Predicted effects of single swaps in a nanobody against the sorbose-specific phosphotransferase enzyme IIB component

The most distinctive residue of this site is a glutamate: it sits in a strand beside hydrophobic neighbours, and two of the nanobody's three binding loops meet on it. It belongs to the bacterial sorbose-specific phosphotransferase enzyme IIB component, part of a system that phosphorylates sugars as it imports them. The structures and the binding changes described here are a computer model's predictions; none has been observed in an experiment.

Target sequence: MTLVRIDNRLIHGQIIETWLPYTGAKNVVVANDELAHDILQQEIMSLAIPQAVKSSFVTVEEVPAIMSRLFSAPGDHDSIILFSSCADARRAFDSGFDFHVLNIGNVHYSPGKRQVSPSVALSDEDETCLRHLNRKGVELDFRCVPNDPVQVRF
Starting nanobody sequence: QVQLQESGGGLVQPGGSLRLSCAASGRAFSDSSTSWFRQAPGKEREFVATAFRYVDLAFYADSVQGRFTVSRDNAKNTVYLQMNSLKPEDTAVYYCAIRGLRFGKRPIGYWGQGTQVTVSS

Structure prediction before any mutation:
Amino acid sequence: MTLVRIDNRLIHGQIIETWLPYTGAKNVVVANDELAHDILQQEIMSLAIPQAVKSSFVTVEEVPAIMSRLFSAPGDHDSIILFSSCADARRAFDSGFDFHVLNIGNVHYSPGKRQVSPSVALSDEDETCLRHLNRKGVELDFRCVPNDPVQVRF
Amino acid sequence: QVQLQESGGGLVQPGGSLRLSCAASGRAFSDSSTSWFRQAPGKEREFVATAFRYVDLAFYADSVQGRFTVSRDNAKNTVYLQMNSLKPEDTAVYYCAIRGLRFGKRPIGYWGQGTQVTVSS
Repeated sequence: MTLVRIDNRLIHGQIIETWLPYTGAKNVVVANDELAHDILQQEIMSLAIPQAVKSSFVTVEEVPAIMSRLFSAPGDHDSIILFSSCADARRAFDSGFDFHVLNIGNVHYSPGKRQVSPSVALSDEDETCLRHLNRKGVELDFRCVPNDPVQVRF
Repeated sequence: QVQLQESGGGLVQPGGSLRLSCAASGRAFSDSSTSWFRQAPGKEREFVATAFRYVDLAFYADSVQGRFTVSRDNAKNTVYLQMNSLKPEDTAVYYCAIRGLRFGKRPIGYWGQGTQVTVSS
């Protein structure tokens, strides 16, 4: 299972404690252009990731190639891929990273944004971005944490 | 399985209002969105509106923006389409569709059978 998620904080405790066990992911890919070149912040974020889970910090433009190689490899390739913004997720999608579901989990309020859930505030640009992806067939999932155990995963 | 029941269609004069309902029943699943589509005679099915679970967010087709409002009652597992300022061009069969998230797989879409809306004097 591959989780594609927007989270302004990228890696934090909620990801590690809820989404990581829920997905069974063995790989965490953090796609962020600034972070891809910030080795100190990568090391700090890596401290939160369990040692059994492989982490990668990549630019947004690298995502299609990285994910293609990951899915081609034999073995366990269940993954979480994190973007810090709607725009980055769209850029990866338009560049050839194909995904069917986008989880919008944590998008912080700032002036000019509208709060649409306890954990998500959207600007006009964010809404336009999400509309674009939705029109391309991407389903939008606004759960902050995984759902009820009666989900269809059985 | 999931079953969808649309209701609330009918005949209305131009400028009038209708409220459509889409009630979902059947096995529990994690739905993420409910959408309304419509199809007029001789035309392709077109998007009308989408409401998302857990958020105050909706998308609308340009032709209905400002006149139609989609809302969701999670306790009743029902989505509504409030249609105001109706025009003859809104005459169509209106369908609801839901998309359910599946663990590790592409979402499944379910469709209702539709309800007729006719706007004429």

Both chains are numbered sequentially, so antibody numbering schemes do not apply. The glutamate is Glu139 of the target. In the starting nanobody, Ser32 and Ser33 of CDR1 hydrogen-bond to it, and Arg99, Leu101 and Pro107 of CDR3 pack against it. CDR2 covers a greasier area, with Phe52, Val55, Leu57 and Phe59 lying over target residues that include Val116, Leu122, Leu130, Leu140 and Phe142. Each design below makes one swap in the template, the best design so far.

The first design swaps glycine 104 to leucine, in CDR3. Binding after this swap is predicted to be weaker. Gly104 makes only marginal contact with the target's Met1, whereas Leu104 packs against it. The added contact does not explain the loss; possibly the larger side chain is poorly accommodated here. The template stays as it is.

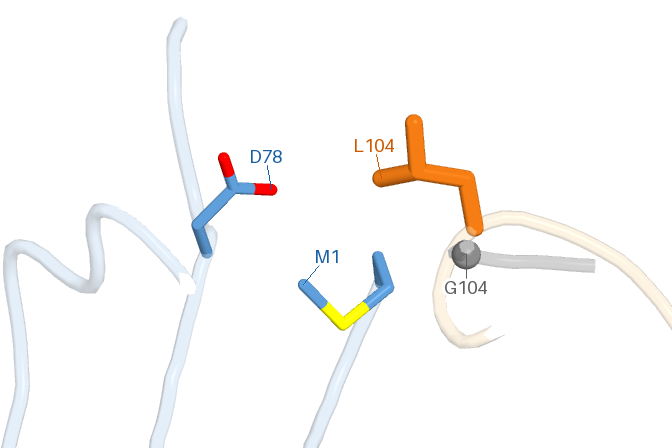
Glycine 104 to leucine, with the old side chain in gray, the new one in orange and target residues Met1 and Asp78 in blue. Dashes in these pictures mark polar contacts in a single prediction; the text goes by what most predictions agree on, which may be fewer bonds.

The next design swaps phenylalanine 52 to valine, in CDR2. Scoring this swap suggests much poorer binding to the target. In the template, Phe52 packs on the target's Leu140 and Phe142. The valine design yields no pose reliable enough to compare contacts, but valine is smaller and lacks the aromatic ring, which probably leaves this hydrophobic patch less well covered. The template is kept.

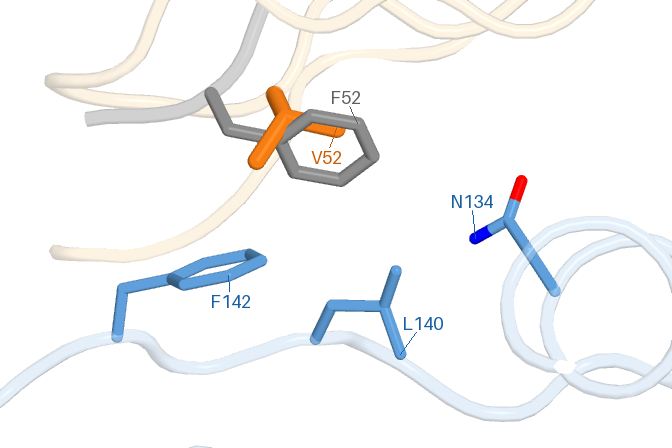
Phenylalanine 52 to valine, near target residues Asn134, Leu140 and Phe142.

In CDR1, a design swaps serine 32 to glycine. Our model estimates that this does not appreciably change binding. Ser32 hydrogen-bonds to Glu139 and packs on it; Gly32 hardly meets it. Elsewhere, the binder's Asp31 gains a salt bridge with the target's Arg143, and Phe103 packs on Trp19, which may offset the loss. The template does not change.

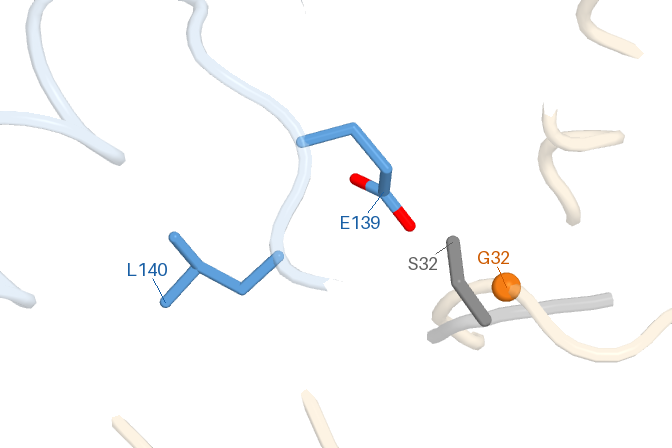
Serine 32 to glycine, near target residues Glu139 and Leu140.

Back in CDR2, leucine 57 to phenylalanine is the swap. What it does to binding, by prediction, is weaken it. Leu57 packs on the target's Leu122, Glu127 and Phe142; Phe57 keeps all three and adds Val116. Contacts alone therefore do not account for the result, though the bulkier ring may be a tighter fit than the site prefers. Leucine remains in the template.

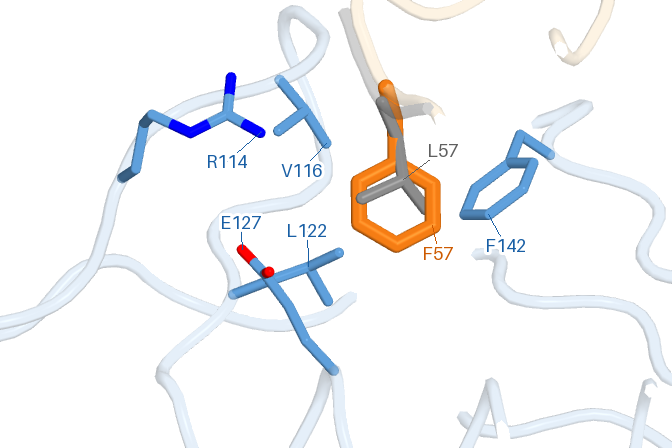
Leucine 57 to phenylalanine, near target residues Arg114, Val116, Leu122, Glu127 and Phe142.

Another design returns to CDR1 with serine 32 to threonine. This variant is thought to leave the binder about as able to bind the target. Thr32 retains the hydrogen bond and packing with Glu139 and also packs on Asp141. Threonine keeps serine's hydroxyl, which plausibly explains why so little changes. The template keeps serine.

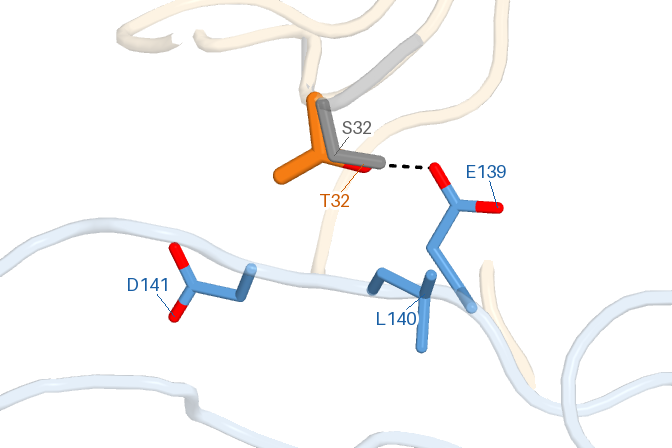
Serine 32 to threonine, near target residues Glu139, Leu140 and Asp141.

At the end of CDR2, a design swaps phenylalanine 59 to tyrosine. For this variant, the predicted strength of binding shrinks greatly. Phe59 packs on the target's Leu130, Arg131, Asn134 and Leu140, but Tyr59 keeps only Arg131. Nearby, the binder's Leu57 loses Leu122 and Glu127. The added hydroxyl may be unwelcome in this partly hydrophobic setting. The template is unchanged.

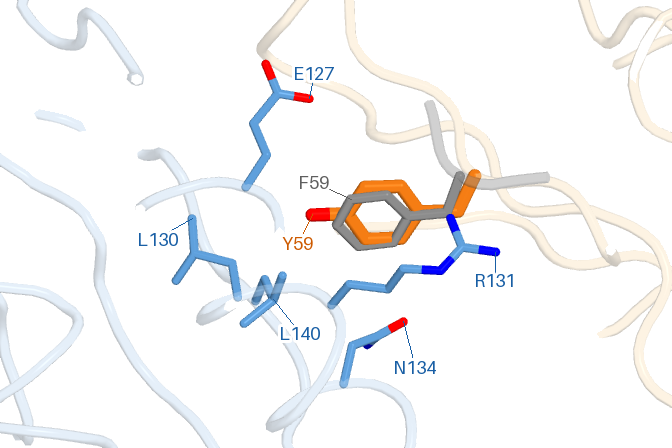
Phenylalanine 59 to tyrosine, near target residues Glu127, Leu130, Arg131, Asn134 and Leu140.

The next swap is serine 33 to asparagine, in CDR1. Binding after it is predicted to be stronger. Ser33 bonds to Glu139 through both its backbone and its side chain. Asn33 hydrogen-bonds to Glu139, packs on it, and also reaches the backbone of Leu140 with its side chain. The longer, polar amide probably suits this strand. The whole pose shifts, however: Asp62 gains a salt bridge with the target's Arg135 and Gly104 pairs with the backbone of Thr2, while Ser32 lets go of Glu139. This design becomes the template.

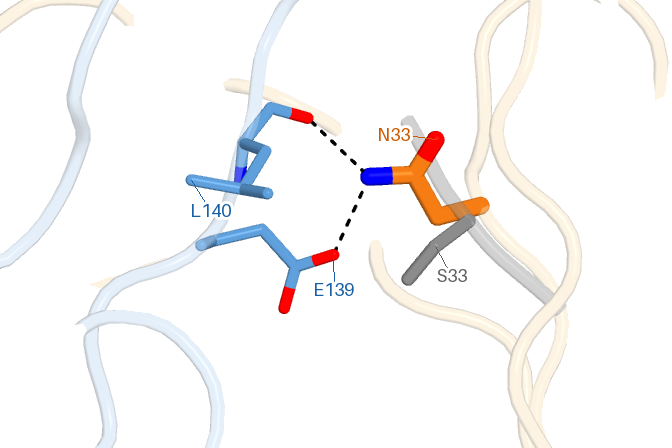
Serine 33 to asparagine, near target residues Glu139 and Leu140.

With Asn33 in place, a design swaps arginine 53 to tryptophan, in CDR2. Scoring this swap suggests poorer binding to the target. Arg53 only grazes Phe142, while Trp53 packs on Arg143. Against that gain, the binder's Asp56 loses its backbone pairing with Val116, Phe103 loses Tyr22 and Pro107 loses Val101. The large aromatic side chain may disturb its surroundings. Arginine stays in the template.

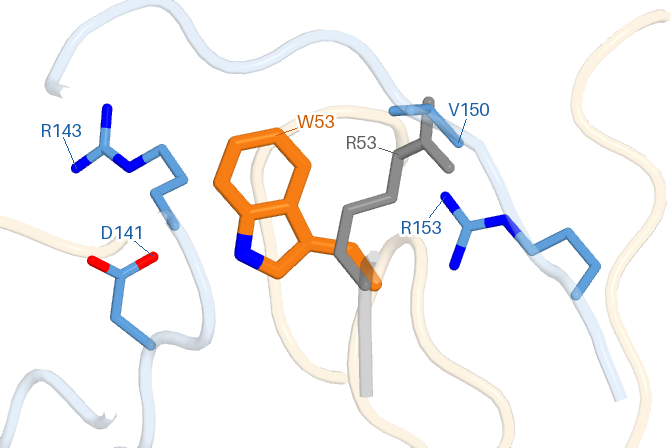
Arginine 53 to tryptophan, near target residues Asp141, Arg143, Val150 and Arg153.

In CDR3, lysine 105 to tyrosine is the swap. Our model estimates that it leaves binding about the same. Both side chains lie at the margin of His100 and Val101 without settling on either. With so little contact before or after, a small effect is unsurprising. The template keeps lysine.

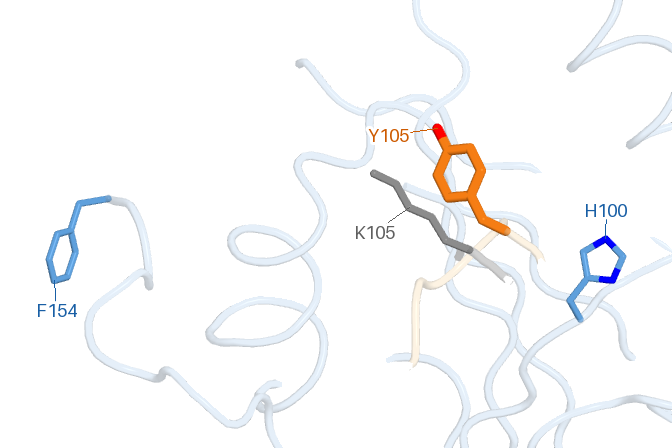
Lysine 105 to tyrosine, near target residues His100 and Phe154.

The following design swaps tyrosine 54 to glycine, in CDR2. What this does to predicted binding is strengthen it. Tyr54 packs on the target's Arg143 and hydrogen-bonds to Asn147; Gly54 gives up both and just skims Ser117 and Gln151. The neighbouring Arg53 now packs on Arg143 and hydrogen-bonds to the backbone of Asp148. Removing the bulky ring may make room for Arg53, though two positive charges now lie close together. This design becomes the template.

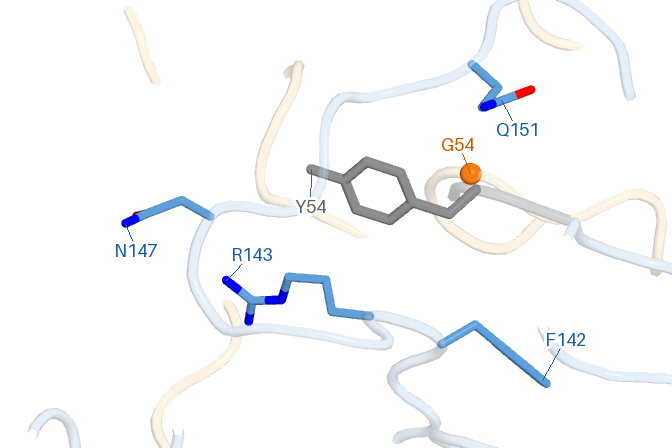
Tyrosine 54 to glycine, near target residues Phe142, Arg143, Asn147 and Gln151.

On this template, a design swaps phenylalanine 59 to serine. The variant is thought to leave the binder far less able to bind the target. Phe59 packs on Leu130, Arg131, Asn134 and Leu140, whereas Ser59 makes only slight contact with Arg131 and Asn134. Serine is small and polar, so it probably cannot replace the hydrophobic cover. The template stands.

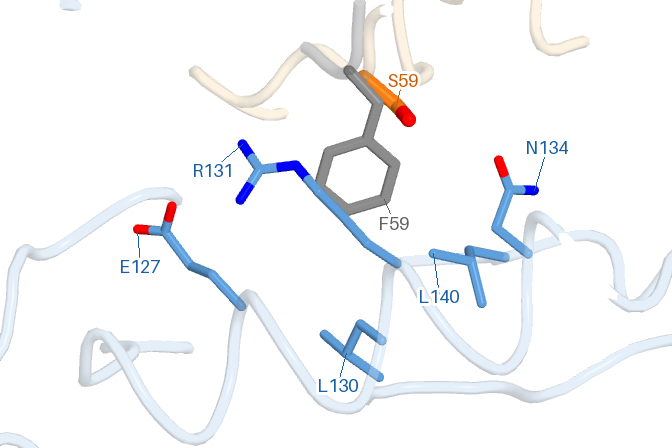
Phenylalanine 59 to serine, near target residues Glu127, Leu130, Arg131, Asn134 and Leu140.

Also in CDR2, a design swaps aspartate 56 to leucine. For this variant, the predicted strength of binding persists, more or less. Asp56 forms a salt bridge and a backbone hydrogen bond with the target's Arg114, and Leu56 has neither. Both residues keep the backbone pairing with Val116, which may be why the loss of charge costs so little. The template keeps aspartate.

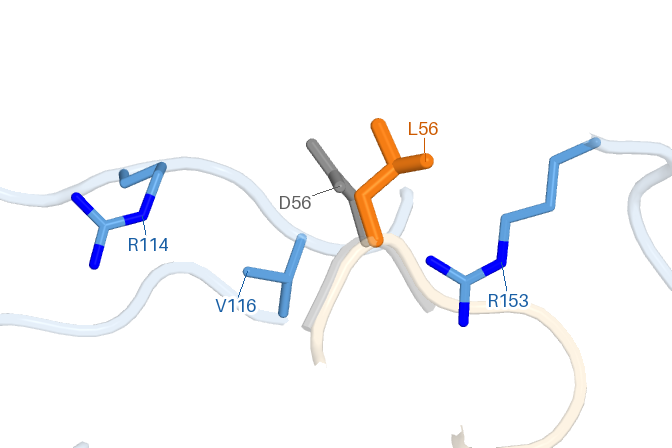
Aspartate 56 to leucine, near target residues Arg114, Val116 and Arg153.

In CDR3, proline 107 to histidine is the next swap. Binding after it is predicted to be about the same. Pro107 packs on Glu139, while His107 holds no lasting contact with the target. The binder's Leu101 also leaves Glu139, and Val55 picks up Ser117. The contacts at this position seem to contribute little overall. Proline remains in the template.

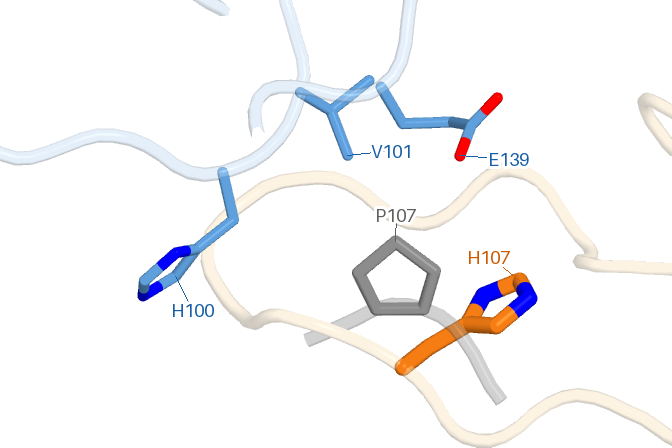
Proline 107 to histidine, near target residues His100, Val101 and Glu139.

A further design tests phenylalanine 59 to tyrosine again, now with Asn33 and Gly54 present. Scoring this swap suggests poorer binding to the target. Tyr59 keeps Leu130 and Arg131 but loses Asn134 and Leu140. Elsewhere, Asn33 no longer packs on Glu139, Arg53 leaves Val150 and Asp56 loses its salt bridge with Arg114. As before, the extra hydroxyl may fit this surface badly. The template is kept.

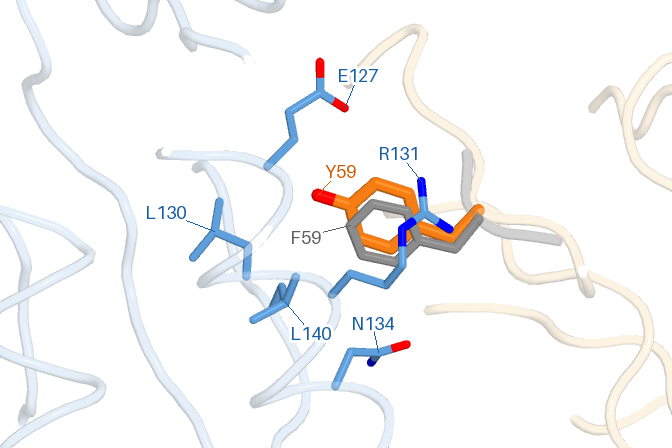
Phenylalanine 59 to tyrosine in the later template, near target residues Glu127, Leu130, Arg131, Asn134 and Leu140.

In CDR1, a design swaps asparagine 33 to tyrosine. Our model estimates that this greatly diminishes binding. Tyr33 still hydrogen-bonds to Glu139 and packs on it, but the bond to the backbone of Leu140 is gone. Phe52 also loses Asn134 and Arg53 loses Arg143, despite new contacts from Tyr60 and Asp62 to Arg131. Tyrosine is probably too large for this spot. The template keeps asparagine.

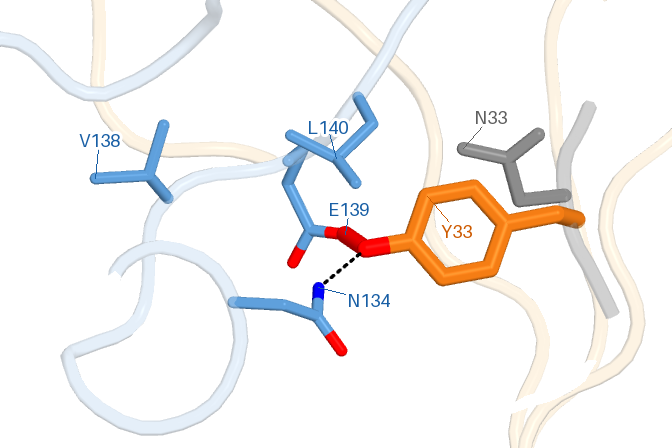
Asparagine 33 to tyrosine, near target residues Asn134, Val138, Glu139 and Leu140.

The next design swaps phenylalanine 103 to proline, in CDR3. What this does to predicted binding is strengthen it. Phe103 touches seven target residues: Met1, Leu3, Trp19, Tyr22, Val101, Asp141 and Arg143. Pro103 retains only Trp19, Tyr22 and Arg143, so its own contacts do not explain the gain. Nearby, Lys105 now packs on Met1 and Arg106 hydrogen-bonds to His100; the smaller side chain may give these neighbours room. This design becomes the template.

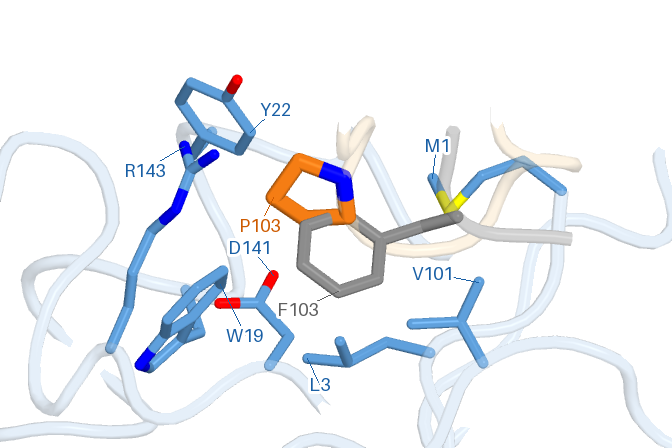
Phenylalanine 103 to proline, near target residues Met1, Leu3, Trp19, Tyr22, Val101, Asp141 and Arg143.

One more design swaps phenylalanine 59 to leucine. The variant is thought to leave the binder less able to bind the target. Leu59 still packs on Arg131 and Asn134 but loses Leu130. Phe52 also loses Asn134, and Asp56 loses Phe154. Leucine is hydrophobic but smaller and not aromatic, so it probably covers less of the surface. The template is unchanged.

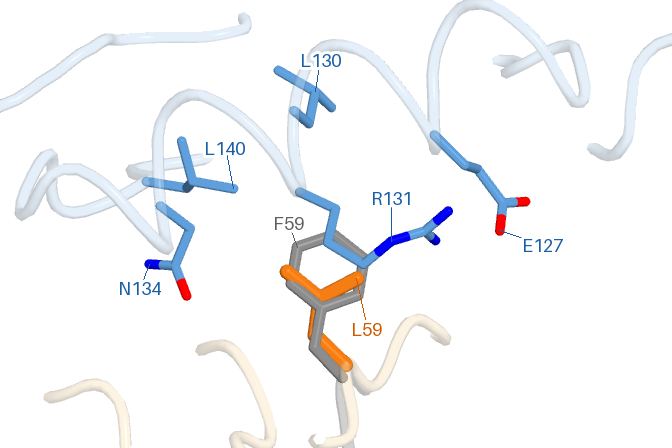
Phenylalanine 59 to leucine, near target residues Glu127, Leu130, Arg131, Asn134 and Leu140.

The best design overall is therefore the template carrying Asn33, Gly54 and Pro103, and its binding is predicted to be far stronger than that of the starting nanobody.

Final nanobody sequence: QVQLQESGGGLVQPGGSLRLSCAASGRAFSDSNTSWFRQAPGKEREFVATAFRGVDLAFYADSVQGRFTVSRDNAKNTVYLQMNSLKPEDTAVYYCAIRGLRPGKRPIGYWGQGTQVTVSS

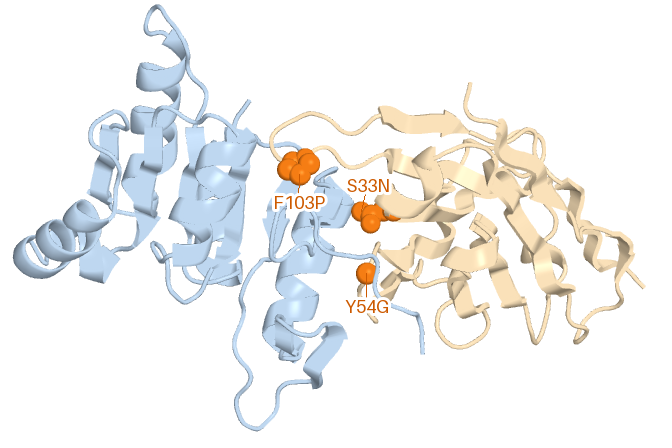
The whole final complex, with the target in pale blue, the binder in pale orange and the side chains that differ from the start as orange spheres.

Taken together, the predictions favor a binder that sets a hydrophobic CDR2 against this target and flanks it with polar contacts. Position 59 gives the clearest lesson: it wants phenylalanine, since tyrosine, serine and leucine all fare worse. Phenylalanine at 52 and leucine at 57 also look important, although only one alternative was tried at each. Position 33 favors a mid-sized polar side chain that can reach Glu139 and the backbone of Leu140; serine does less well, and tyrosine much worse. Glycine at 54 and proline at 103 are preferred over the larger aromatic residues they replace, perhaps because their neighbours gain room. Bulk is best avoided at 104, where leucine does worse than glycine, and tryptophan is a poor choice at 53. Positions 32, 56, 105 and 107 tolerate the swaps tried, so losing a visible contact there, even a salt bridge, need not cost predicted binding. Arg99 facing Glu139 and Asp62 facing Arg135 match charge sensibly, but neither was varied, so their importance remains open.